Student: What is the target here, and where does the binder sit?

Tutor: It is a serine aminopeptidase S33 domain-containing protein from Bacteroidota, in a family of enzymes that typically trim residues from the N-terminal ends of peptides. The site is mostly helical: a greasy strip of aromatic and aliphatic side chains, bordered by both acidic and basic residues. The binder is a 94-residue minibinder that uses mainly its third helix.

Student: Here are the two sequences we start from.

Target sequence: MTAFKKRNAAFTAFTILTLLFSCTDGKTIDEPGNLVPKTVDQDSSLPSISVNGAQLHAEAFGPENGTIVIALHGGPGGDYRYLLKAKDLTEKGYRVVFYDQRGSGLSQRFAKKSYTSLGAGALDLMYDELHAVISHYRKSPSQKVVILGHSWGAMLATGYAGKYPNSIQGLVLCEPGGLKWNDVEHYVKESRSFKLWGEILNDATYLDQFISGKEDQHEILDYKMTMMASKNDITGEGDFDANMKWRSGAVIMDALFDVGEDYNVDFSKGIENYNGPVLFFYSGRNKAYTDSWAQKITSSYRNPSVVKVSGVGHDGIVTNSDAWNNQTKPKILTFIDAL

Starting binder sequence: NERGKEIVAELKKIYKEGVKRLDDEDYDDEDEEIVAKDIKNFSALILELADEIAKADDLDSEEVKDLIYQLGRAIMKYMELDTEYTLKYLKRHR

The predicted pose of the binder on its target:
Amino acid sequence: MTAFKKRNAAFTAFTILTLLFSCTDGKTIDEPGNLVPKTVDQDSSLPSISVNGAQLHAEAFGPENGTIVIALHGGPGGDYRYLLKAKDLTEKGYRVVFYDQRGSGLSQRFAKKSYTSLGAGALDLMYDELHAVISHYRKSPSQKVVILGHSWGAMLATGYAGKYPNSIQGLVLCEPGGLKWNDVEHYVKESRSFKLWGEILNDATYLDQFISGKEDQHEILDYKMTMMASKNDITGEGDFDANMKWRSGAVIMDALFDVGEDYNVDFSKGIENYNGPVLFFYSGRNKAYTDSWAQKITSSYRNPSVVKVSGVGHDGIVTNSDAWNNQTKPKILTFIDAL
Amino acid sequence: NERGKEIVAELKKIYKEGVKRLDDEDYDDEDEEIVAKDIKNFSALILELADEIAKADDLDSEEVKDLIYQLGRAIMKYMELDTEYTLKYLKRHR
């Protein structure tokens, strides 16, 4: 007998016509009792690395000796699945590395307090994780390293470059939400709508019908977040490629927003010490990321090359096949070749 | 508006107190009843906040944009609090 409160009368009148399992490309989603794919610490068949006390879902493609390109997913709490077009960069001899950040994707989960108890140091945890990932894949000191960051991943890349300004040779950034926390909040306020939140609330209450018998907080919360995030384009203008996520990290996402707010974090700290080149992308259809906003955000970087990607929104910079092939990828290839 | 801001402050208070109770090693039946009531109040306040936003004359004002942001944060915290309560309830009454 379930311990859930009875639904109110309005919810008992709902007719449920469709299955909520919208993603079947994760092998763990098909197993009995799982709402979401298993993490690497639950499924030893998944590719993983261990760094700094975390087991991370990670894959690398291309020649081991090539210039390393580290792809950083957004969210926080996303996964690297939507970045996989970056495998195209192997065609030019680059070593392309993907990993799910701790608490995200198919990587190991941690309690919320493991982030919030660190205060602003939660960001250093994430920077040091990236540092350890780079160290894991770098085979020689002469091997150049480029960071490709999207959204939150671009904020992470910026903070990393500020902390370790001599560890990388190129920075490729796609629409960081902001660098100072007030700018991050402003971007989120401009990019989200009341209608979107109404839809998210309805989805959350609808999904309660499918969690009976589950005992893992991370599984339940990640399931709700994954289903809501896969459906909604909170920053796109209707050009969202429907790239299914493997699994969202709901706990880390909320924890890092709490940290950002509570400590007024600044991802641009130390970025003036990074002397390498910066390639910066923003999108033409993201109304929250105007030309003037892009100019404000890019003013933190030394001599950035700024590119507006036409015909797409926030995610389309890296997910839309036409924009990737004709605008984003060619610029990235030229940038890395010039290093 | 003033009512929207009052709701946001109350939501933050309920969340903070709920997390503290759920983390308490001495969590008992009285705590469980308080948290259940607080979660119910939390969801009702979310709906009231949504109604206050829907009544606003200008959805593009900075005040209303902040309320929409806070609504989103509150929905995430509601899911966390409700899930943690439910799992703890199941464990205590198994």
């Amino acid at each position: 007998m379930t311990a859930f409160k009875k639904r109110n009368a309005a919810f008992t009148a709902f007719t449920i016509l469709t299955l909520l399992f919208s993603c079947t490309d994760g092998k763990t989603i098909d197993e009995p009792g799982n709402l979401v794919p298993k993490t690497v610490d639950q499924d030893s068949s998944l590719p993983s690395i261990s760094v700094n006390g975390a087991q991370l879902h990670a894959e690398a493609f291309g020649p081991e000796n090539g210039t390393i390109v580290i792809a950083l997913h957004g969210g926080p709490g996303g996964d690297y699945r939507y970045l996989l077009k970056a495998k195209d960069l192997t065609e030019k001899g680059y070593r392309v590395v993907f990993y799910d950040q701790r608490g995200s994707g198919l990587s190991q989960r941690f309690a919320k307090k493991s982030y919030t108890s660190l205060g602003a140091g939660a960001l250093d945890l994430m920077y040091d994780e990236l540092h350890a990932v780079i160290s894991h894949y770098r085979k020689s000191p002469s091997q150049k390293v480029v960071i490709l960051g999207h959204s939150w991943g671009a904020m992470l890349a910026t903070g990393y470059a500020g902390k370790y300004p001599n560890s990388i040779q190129g920075l490729v950034l796609c629409e960081p939400g902001g660098l100072k926390w007030n700018d991050v909040e402003h971007y989120v306020k401009e990019s989200r709508s009341f209608k979107l939140w109404g839809e998210i609330l309805n989805d959350a209450t609808y999904l309660d019908q499918f969690i009976s018998g589950k005992e893992d907080q991370h599984e339940i919360l990640d399931y709700k977040m994954t289903m809501m995030a896969s459906k909604n384009d909170i920053t796109g203008e209707g050009d969202f490629d429907a790239n299914m996520k493997w699994r969202s990290g709901a706990v880390i996402m909320d924890a890092l927003f709490d940290v950002g707010e509570d400590y007024n974090v600044d991802f641009s700290k130390g970025i003036e010490n990074y002397n390498g080149p910066v390639l910066f992308f923003y999108s033409g259809r993201n109304k929250a990321y105007t030309d003037s906003w892009a100019q404000k955000i890019t003013s933190s970087y030394r001599n950035p090359s700024v590119v507006k990607v036409s015909g797409v929104g926030h995610d389309g910079i890296v997910t839309n096949s036409d924009a990737w092939n004709n605008q984003t990828k060619p610029k990235i290839l030229t940038f890395i070749d010039a290093l | 508006n003033e009512r929207g801001k009052e709701i946001v402050a109350e939501l933050k208070k309920i969340y903070k107190e709920g997390v503290k109770r759920l983390d308490d090693e001495d969590y008992d039946d009285e705590d469980e009843e308080i948290v259940a009531k607080d979660i119910k109040n939390f969801s009702a306040l979310i709906l009231e906040l949504a109604d206050e936003i829907a009544k606003a004359d200008d959805l593009d004002s900075e005040e209303v944009k902040d309320l929409i942001y806070q609504l989103g944060r509150a929905i995430m915290k509601y899911m966390e609090l409700d899930t943690e309560y439910t799992l703890k309830y199941l464990k205590r009454h198994r």

Tutor: In the starting model, binder Ala50, Ile53, Ile68 and Leu71 rest against target Phe194, and binder Ile75 and Met76 cover target Trp197. Binder Arg73 and Lys77 form salt bridges with target acids, including Asp254 and Asp258. Every structure and binding effect we discuss is a computational estimate, and only experiments could confirm it.

Student: Round one pairs E80F with K91R, both on helix 3. Is E80F + K91R expected to increase the affinity of the binder for the target?

Tutor: Yes, a plain increase is predicted, and both substitutions carry forward. Glu80 had a salt bridge with target Lys112 but sat near the like-charged Asp254. Phe80 instead packs against target Leu221, Ala250, Val251 and Asp254, probably a better match for a largely nonpolar pocket. Lys91 had no steady contact; the side chain of Arg91 hydrogen-bonds to the backbone of target Glu215. The two changes came together, so neither earns the credit alone.

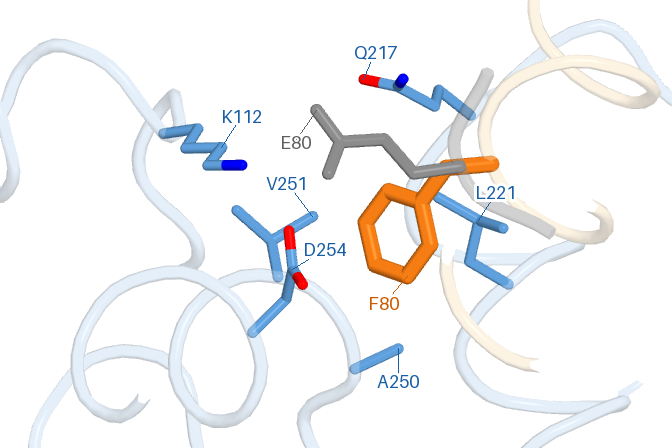
E80F, with the old side chain in gray, the new one in orange, and target residues including Lys112, Leu221, Val251 and Asp254 in blue. These views use one predicted model apiece and draw its polar contacts as dashes; the text goes by what most predictions agree on, which may be fewer bonds.

Student: Next, F80L + E84N. Predict the consequence for target engagement.

Tutor: Probably much weaker engagement, so the running best stays. Phe80 has the packing just described, and Glu84 hydrogen-bonds to target Gln217. With both replaced, the model no longer settles on a dependable placement, so there are no new contacts to read. Leucine lacks phenylalanine's aromatic ring, which may matter, but the pair can't be separated.

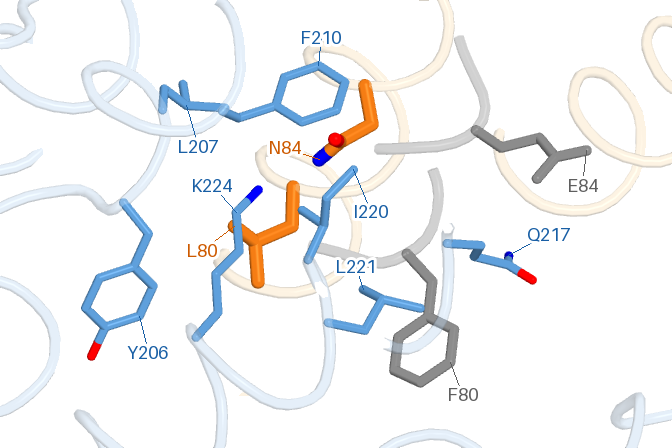
F80L and E84N laid onto the earlier design's pose, near target Gln217, Ile220, Leu221 and Lys224.

Student: Label the F80Y + R94F variant as gain, loss, or neutral with respect to binding.

Tutor: Loss, and a large one by prediction; neither substitution is kept. Tyr80 would bring a polar hydroxyl to the mostly nonpolar pocket, while Phe94 gives up the charge that lets Arg94 form a salt bridge with target Glu215. Either could hurt, but again no trustworthy pose emerges to show which.

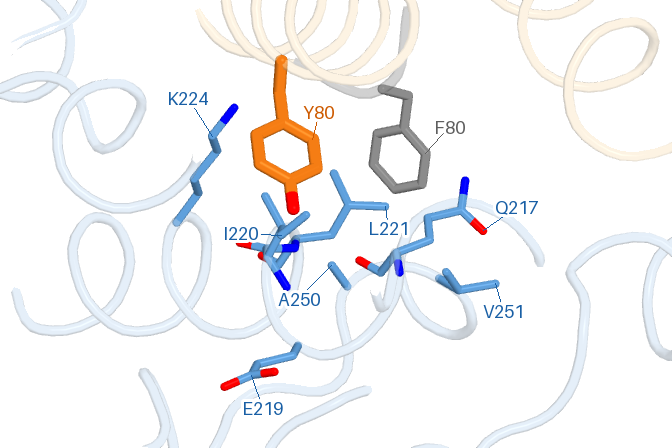
F80Y laid onto the earlier design's pose, near target Leu221, Ala250 and Val251.

Student: Does I68V + R94K disrupt the binder's association with the target?

Tutor: Yes, association is predicted to weaken, though not drastically, and the running best is unchanged. Val68 still packs on target Phe194 and adds Ser193. Lys94, despite keeping the positive charge, loses the salt bridge with Glu215. The pose also shifts, and Arg91 loses its hydrogen bond to that residue's backbone. Weaker anchoring around Glu215 is a reasonable inference, without clearing I68V.

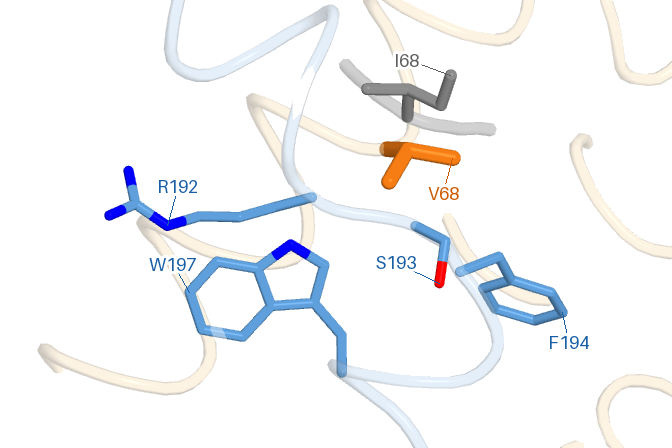
I68V, with the old binder laid onto the new pose, near target Arg192, Ser193, Phe194 and Trp197.

Student: T83W is a single substitution on helix 3. Pick the right word for its binding: stronger or weaker?

Tutor: Weaker, by a wide margin in the predictions, so Thr83 stays. Thr83 packs on target Ile220 and Leu221. Tryptophan is far larger, and the likely problem is room: the model finds no convincing way to dock it.

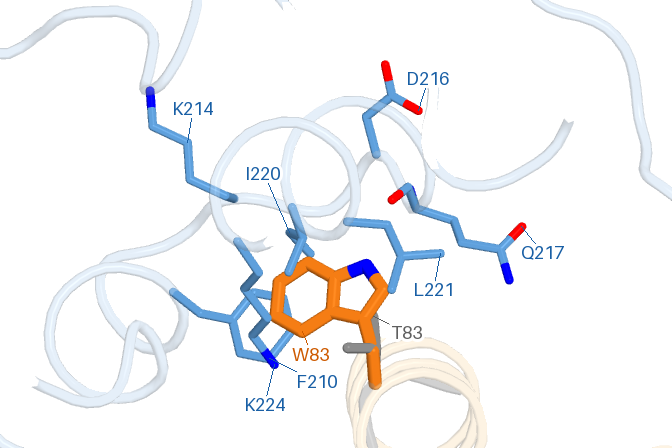
T83W laid onto the earlier design's pose, near target Gln217, Ile220, Leu221 and Lys224.

Student: I'm worried G72E might wreck binding. Should I be?

Tutor: Somewhat: binding is predicted to worsen, and Gly72 is retained. Gly72 makes only slight contact with target Trp197. Glu72 does gain a salt bridge with target Arg192, as its charge would suggest. But the pose shifts: binder Ala54 and Leu71 lose their packing on Phe194, and Ile75 loses Leu201. The new salt bridge apparently doesn't repay that disturbance.

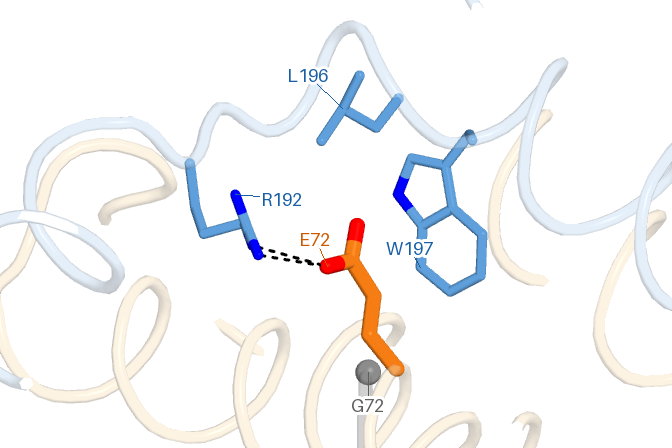
G72E near target Arg192, Leu196 and Trp197.

Student: Is M76L expected to increase the affinity of the binder for the target?

Tutor: No; a large decrease is expected, and Met76 remains. It packs on target Met225. Leucine is also hydrophobic, so lost greasiness isn't the explanation; its different shape may fit less well. The model offers no reliable pose to test that idea.

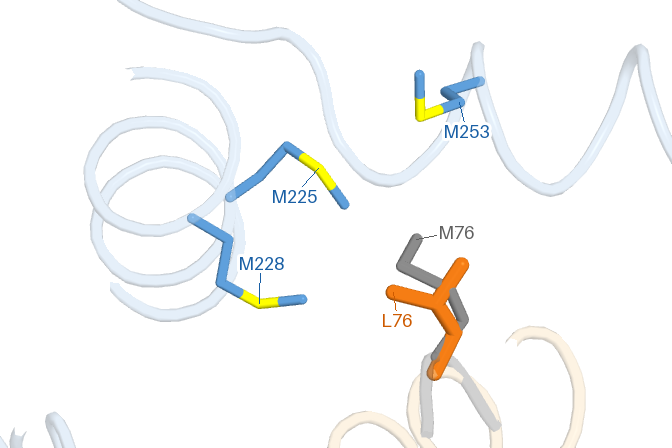
M76L laid onto the earlier design's pose, near target Met225, Met228 and Met253.

Student: Predict the consequence of K77R + D82Y for target engagement.

Tutor: Probably weaker engagement, so both are dropped. Lys77 bridges target Asp254 and Asp258; Arg77 keeps Asp258 and picks up Glu261 but lets go of Asp254. Asp82, which only grazes target Lys224, becomes a tyrosine packed on target Phe21. Meanwhile, binder Phe80 loses contact with Leu221, Ala250 and Val251. That lost packing may outweigh the gains, though which substitution causes it is unclear.

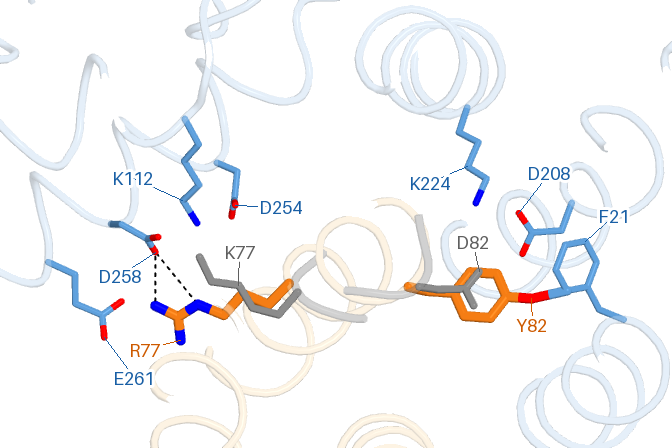
K77R and D82Y near target Phe21, Lys112, Asp254, Asp258 and Glu261.

Student: Label the Y15E + M79Y variant as gain, loss, or neutral.

Tutor: Loss, by prediction, and the running best stands. On helix 1, Tyr15 lightly touches target Lys112, and Glu15 finds no steady partner. On helix 3, Met79 packs on target Lys224 and Met228; Tyr79 keeps Lys224 but trades Met228 for Trp197 and Ile200. The pose moves, and binder Ile53, Ala54 and Ile68 all come away from Phe194. Losing that hydrophobic contact plausibly costs more than Tyr79 gains, but the pair can't be untangled.

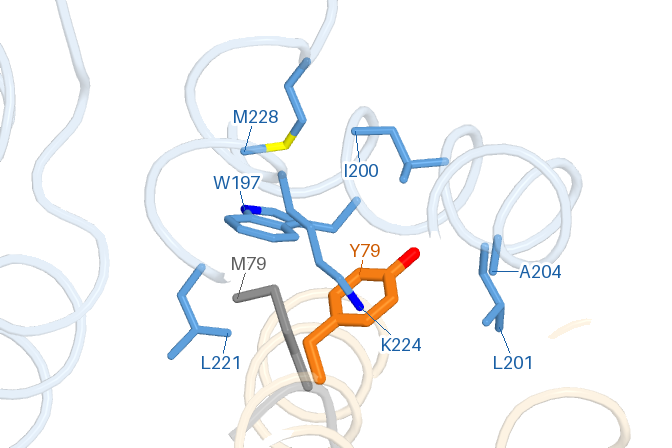
M79Y near target Trp197, Ile200, Lys224 and Met228.

Student: Does L90R disrupt the binder's association with the target?

Tutor: Yes, severely, according to the predictions, so Leu90 stays. Neither Leu90 nor Arg90 has a steady target contact. The pose shifts, costing Ala54 its packing on Phe194 and Arg91 its hydrogen bond to the Glu215 backbone. Perhaps a charge here upsets the binder's own packing, but the contacts don't prove it.

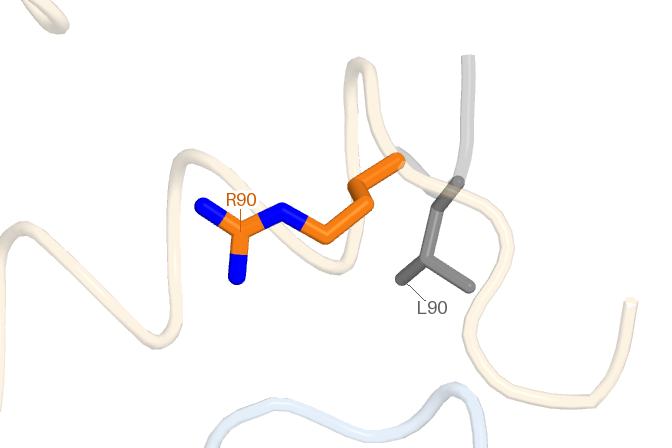
L90R, with the old binder laid onto the new pose; no target residue is close enough to be drawn.

Student: Now L87Q. Pick the right word: stronger or weaker?

Tutor: Stronger, by a plain predicted margin, and Gln87 joins the running best. Leu87 packs on target Glu215, Gln217 and Ile220. Gln87 keeps all three contacts, and its side chain adds hydrogen bonds to the backbone of Lys214 and Glu215. A polar side chain likely suits this exposed backbone better. The pose shifts slightly in company with this, and Met76 regains packing on Trp197.

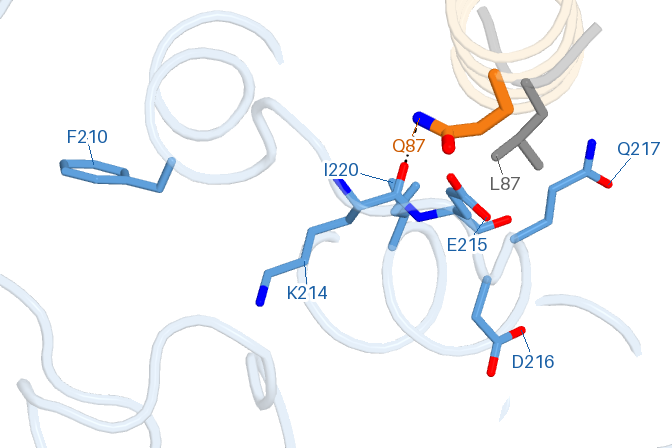
L87Q near target Lys214, Glu215, Gln217 and Ile220.

Student: I'm worried M79S + E84N might wreck binding. Should I be?

Tutor: Yes, binding is predicted to worsen greatly, and neither change is adopted. Ser79 merely grazes target Leu221 and Lys224, where Met79 packed on Lys224 and Met228. Asn84 does hydrogen-bond to Gln217, which Glu84 only brushed. The pose shifts, Tyr69 loses Phe257 and Met76 loses Met225. Small, polar serine probably covers this surface poorly, but E84N isn't ruled out as a contributor.

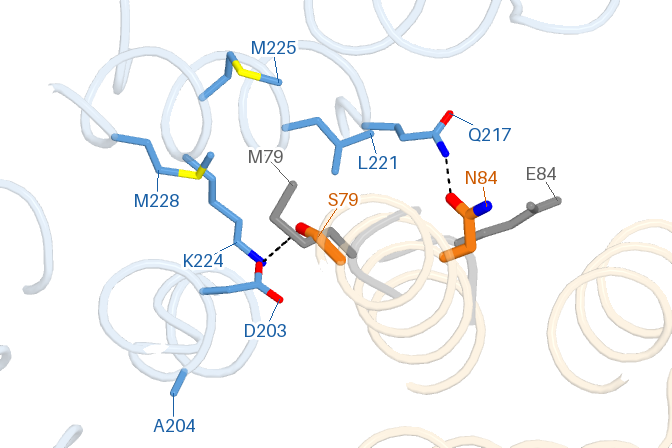
M79S and E84N near target Gln217, Leu221, Lys224 and Met228.

Student: Is L90K expected to increase the affinity of the binder for the target?

Tutor: No; a large decrease is expected, so Leu90 is kept. Leu90 lightly touches target Gly213 and Lys214, while Lys90 holds nothing steadily. The pose shifts, and even a new salt bridge from Arg91 to Glu215 doesn't rescue the prediction. As with arginine, a charge at 90 seems unwelcome.

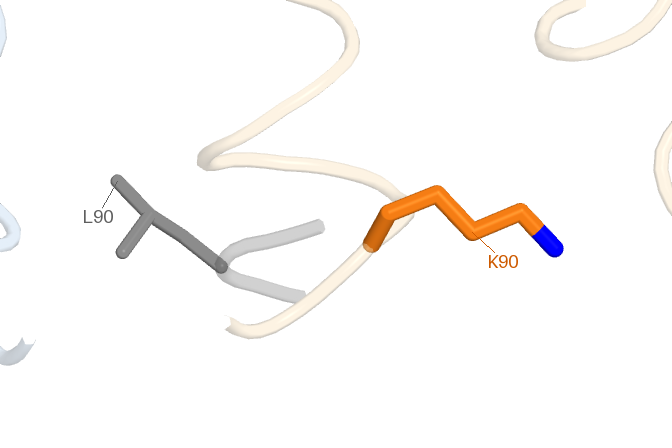
L90K, with the old binder laid onto the new pose; no target residue is close enough to be drawn.

Student: Predict the consequence of F42Y, on helix 2, for target engagement.

Tutor: Probably much weaker engagement, leaving the running best as it was. Neither Phe42 nor Tyr42 steadily contacts the target, yet the pose shifts. The added hydroxyl may disturb packing within the binder, but the target contacts don't explain the size of the drop.

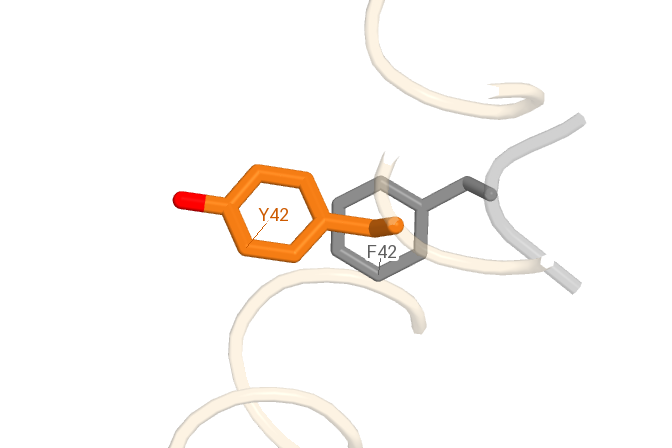
F42Y on helix 2; no target residue is close enough to be drawn.

Student: Label K37E, also on helix 2, as gain, loss, or neutral.

Tutor: Loss, again a large predicted one, so Lys37 stays. It has no steady target contact before or after. The substitution reverses the charge and the pose shifts, but the contacts give no clear reason.

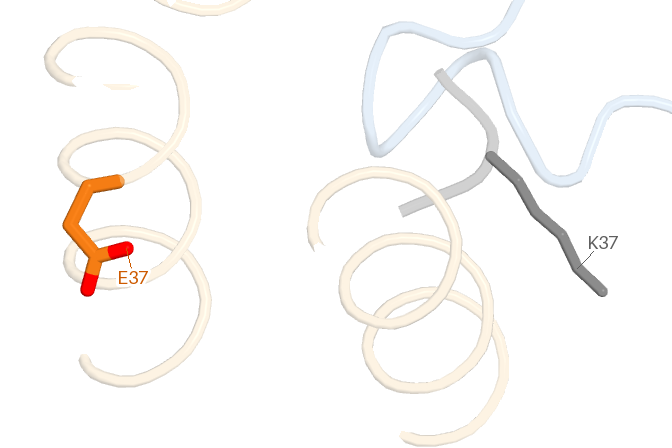
K37E, with the old binder laid onto the new pose; no target residue is close enough to be drawn.

Student: Does L71H disrupt the binder's association with the target?

Tutor: Yes, association is predicted to be badly disrupted, and Leu71 is kept. Both Leu71 and His71 pack on target Phe194, so the contact itself survives while the pose shifts. Histidine's greater polarity may suit this greasy spot less well, but that is only a partial explanation.

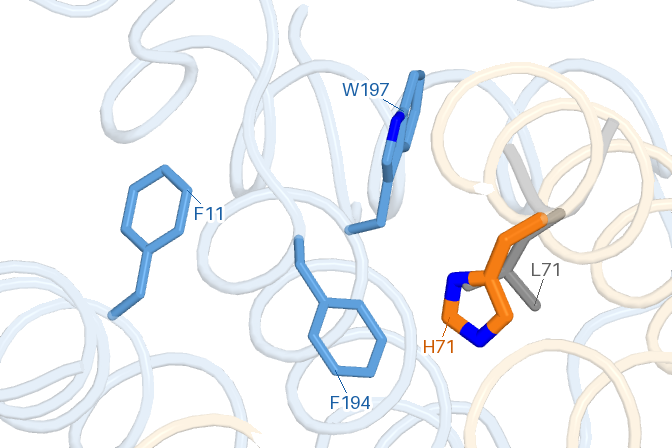
L71H near target Phe11, Phe194 and Trp197.

Student: So which design finishes as the overall best?

Tutor: The one carrying E80F, K91R and L87Q, predicted to bind far better than the starting design.

Final binder sequence: NERGKEIVAELKKIYKEGVKRLDDEDYDDEDEEIVAKDIKNFSALILELADEIAKADDLDSEEVKDLIYQLGRAIMKYMFLDTEYTQKYLRRHR

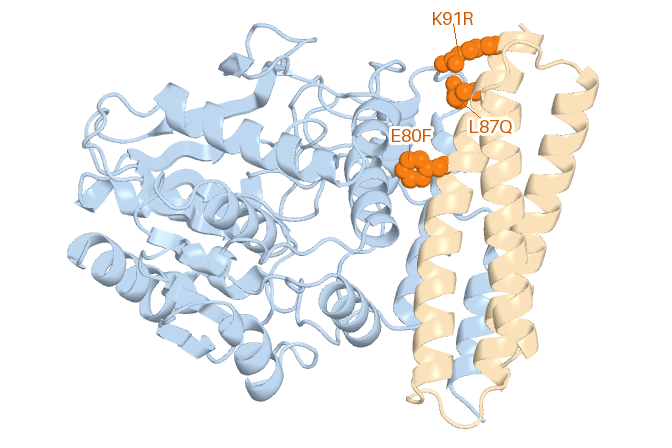
The whole final complex, target in pale blue and binder in pale orange, with the side chains that differ from the start as orange spheres.

Student: What does this target want from a binder?

Tutor: The predictions favor a hydrophobic face on helix 3, with helix 2 helping to cover Phe194. Leu71 and Met76 should stay as they are, since even modest-looking single swaps are predicted to cost a lot. Phe80 looks best for the pocket around Leu221 and Val251, and Met79 for Lys224 and Met228, though their alternatives were all tried alongside other changes. Position 83 needs something compact, not tryptophan.

Around the edge, match the charges: Lys65 to Glu190, Asp66 to Lys189, and Arg73 and Lys77 to the acids near Asp258. Those pairings are modelled contacts; only Lys77 was varied, and only with a partner. Near Glu215, favor Gln87 for the backbone, with Arg91 and Arg94 as likely helpers.

Avoid glutamate at 72, where a new salt bridge came with lost packing. Avoid arginine or lysine at 90, and leave Phe42 and Lys37 alone: positions that barely meet the target can still matter to the predicted pose.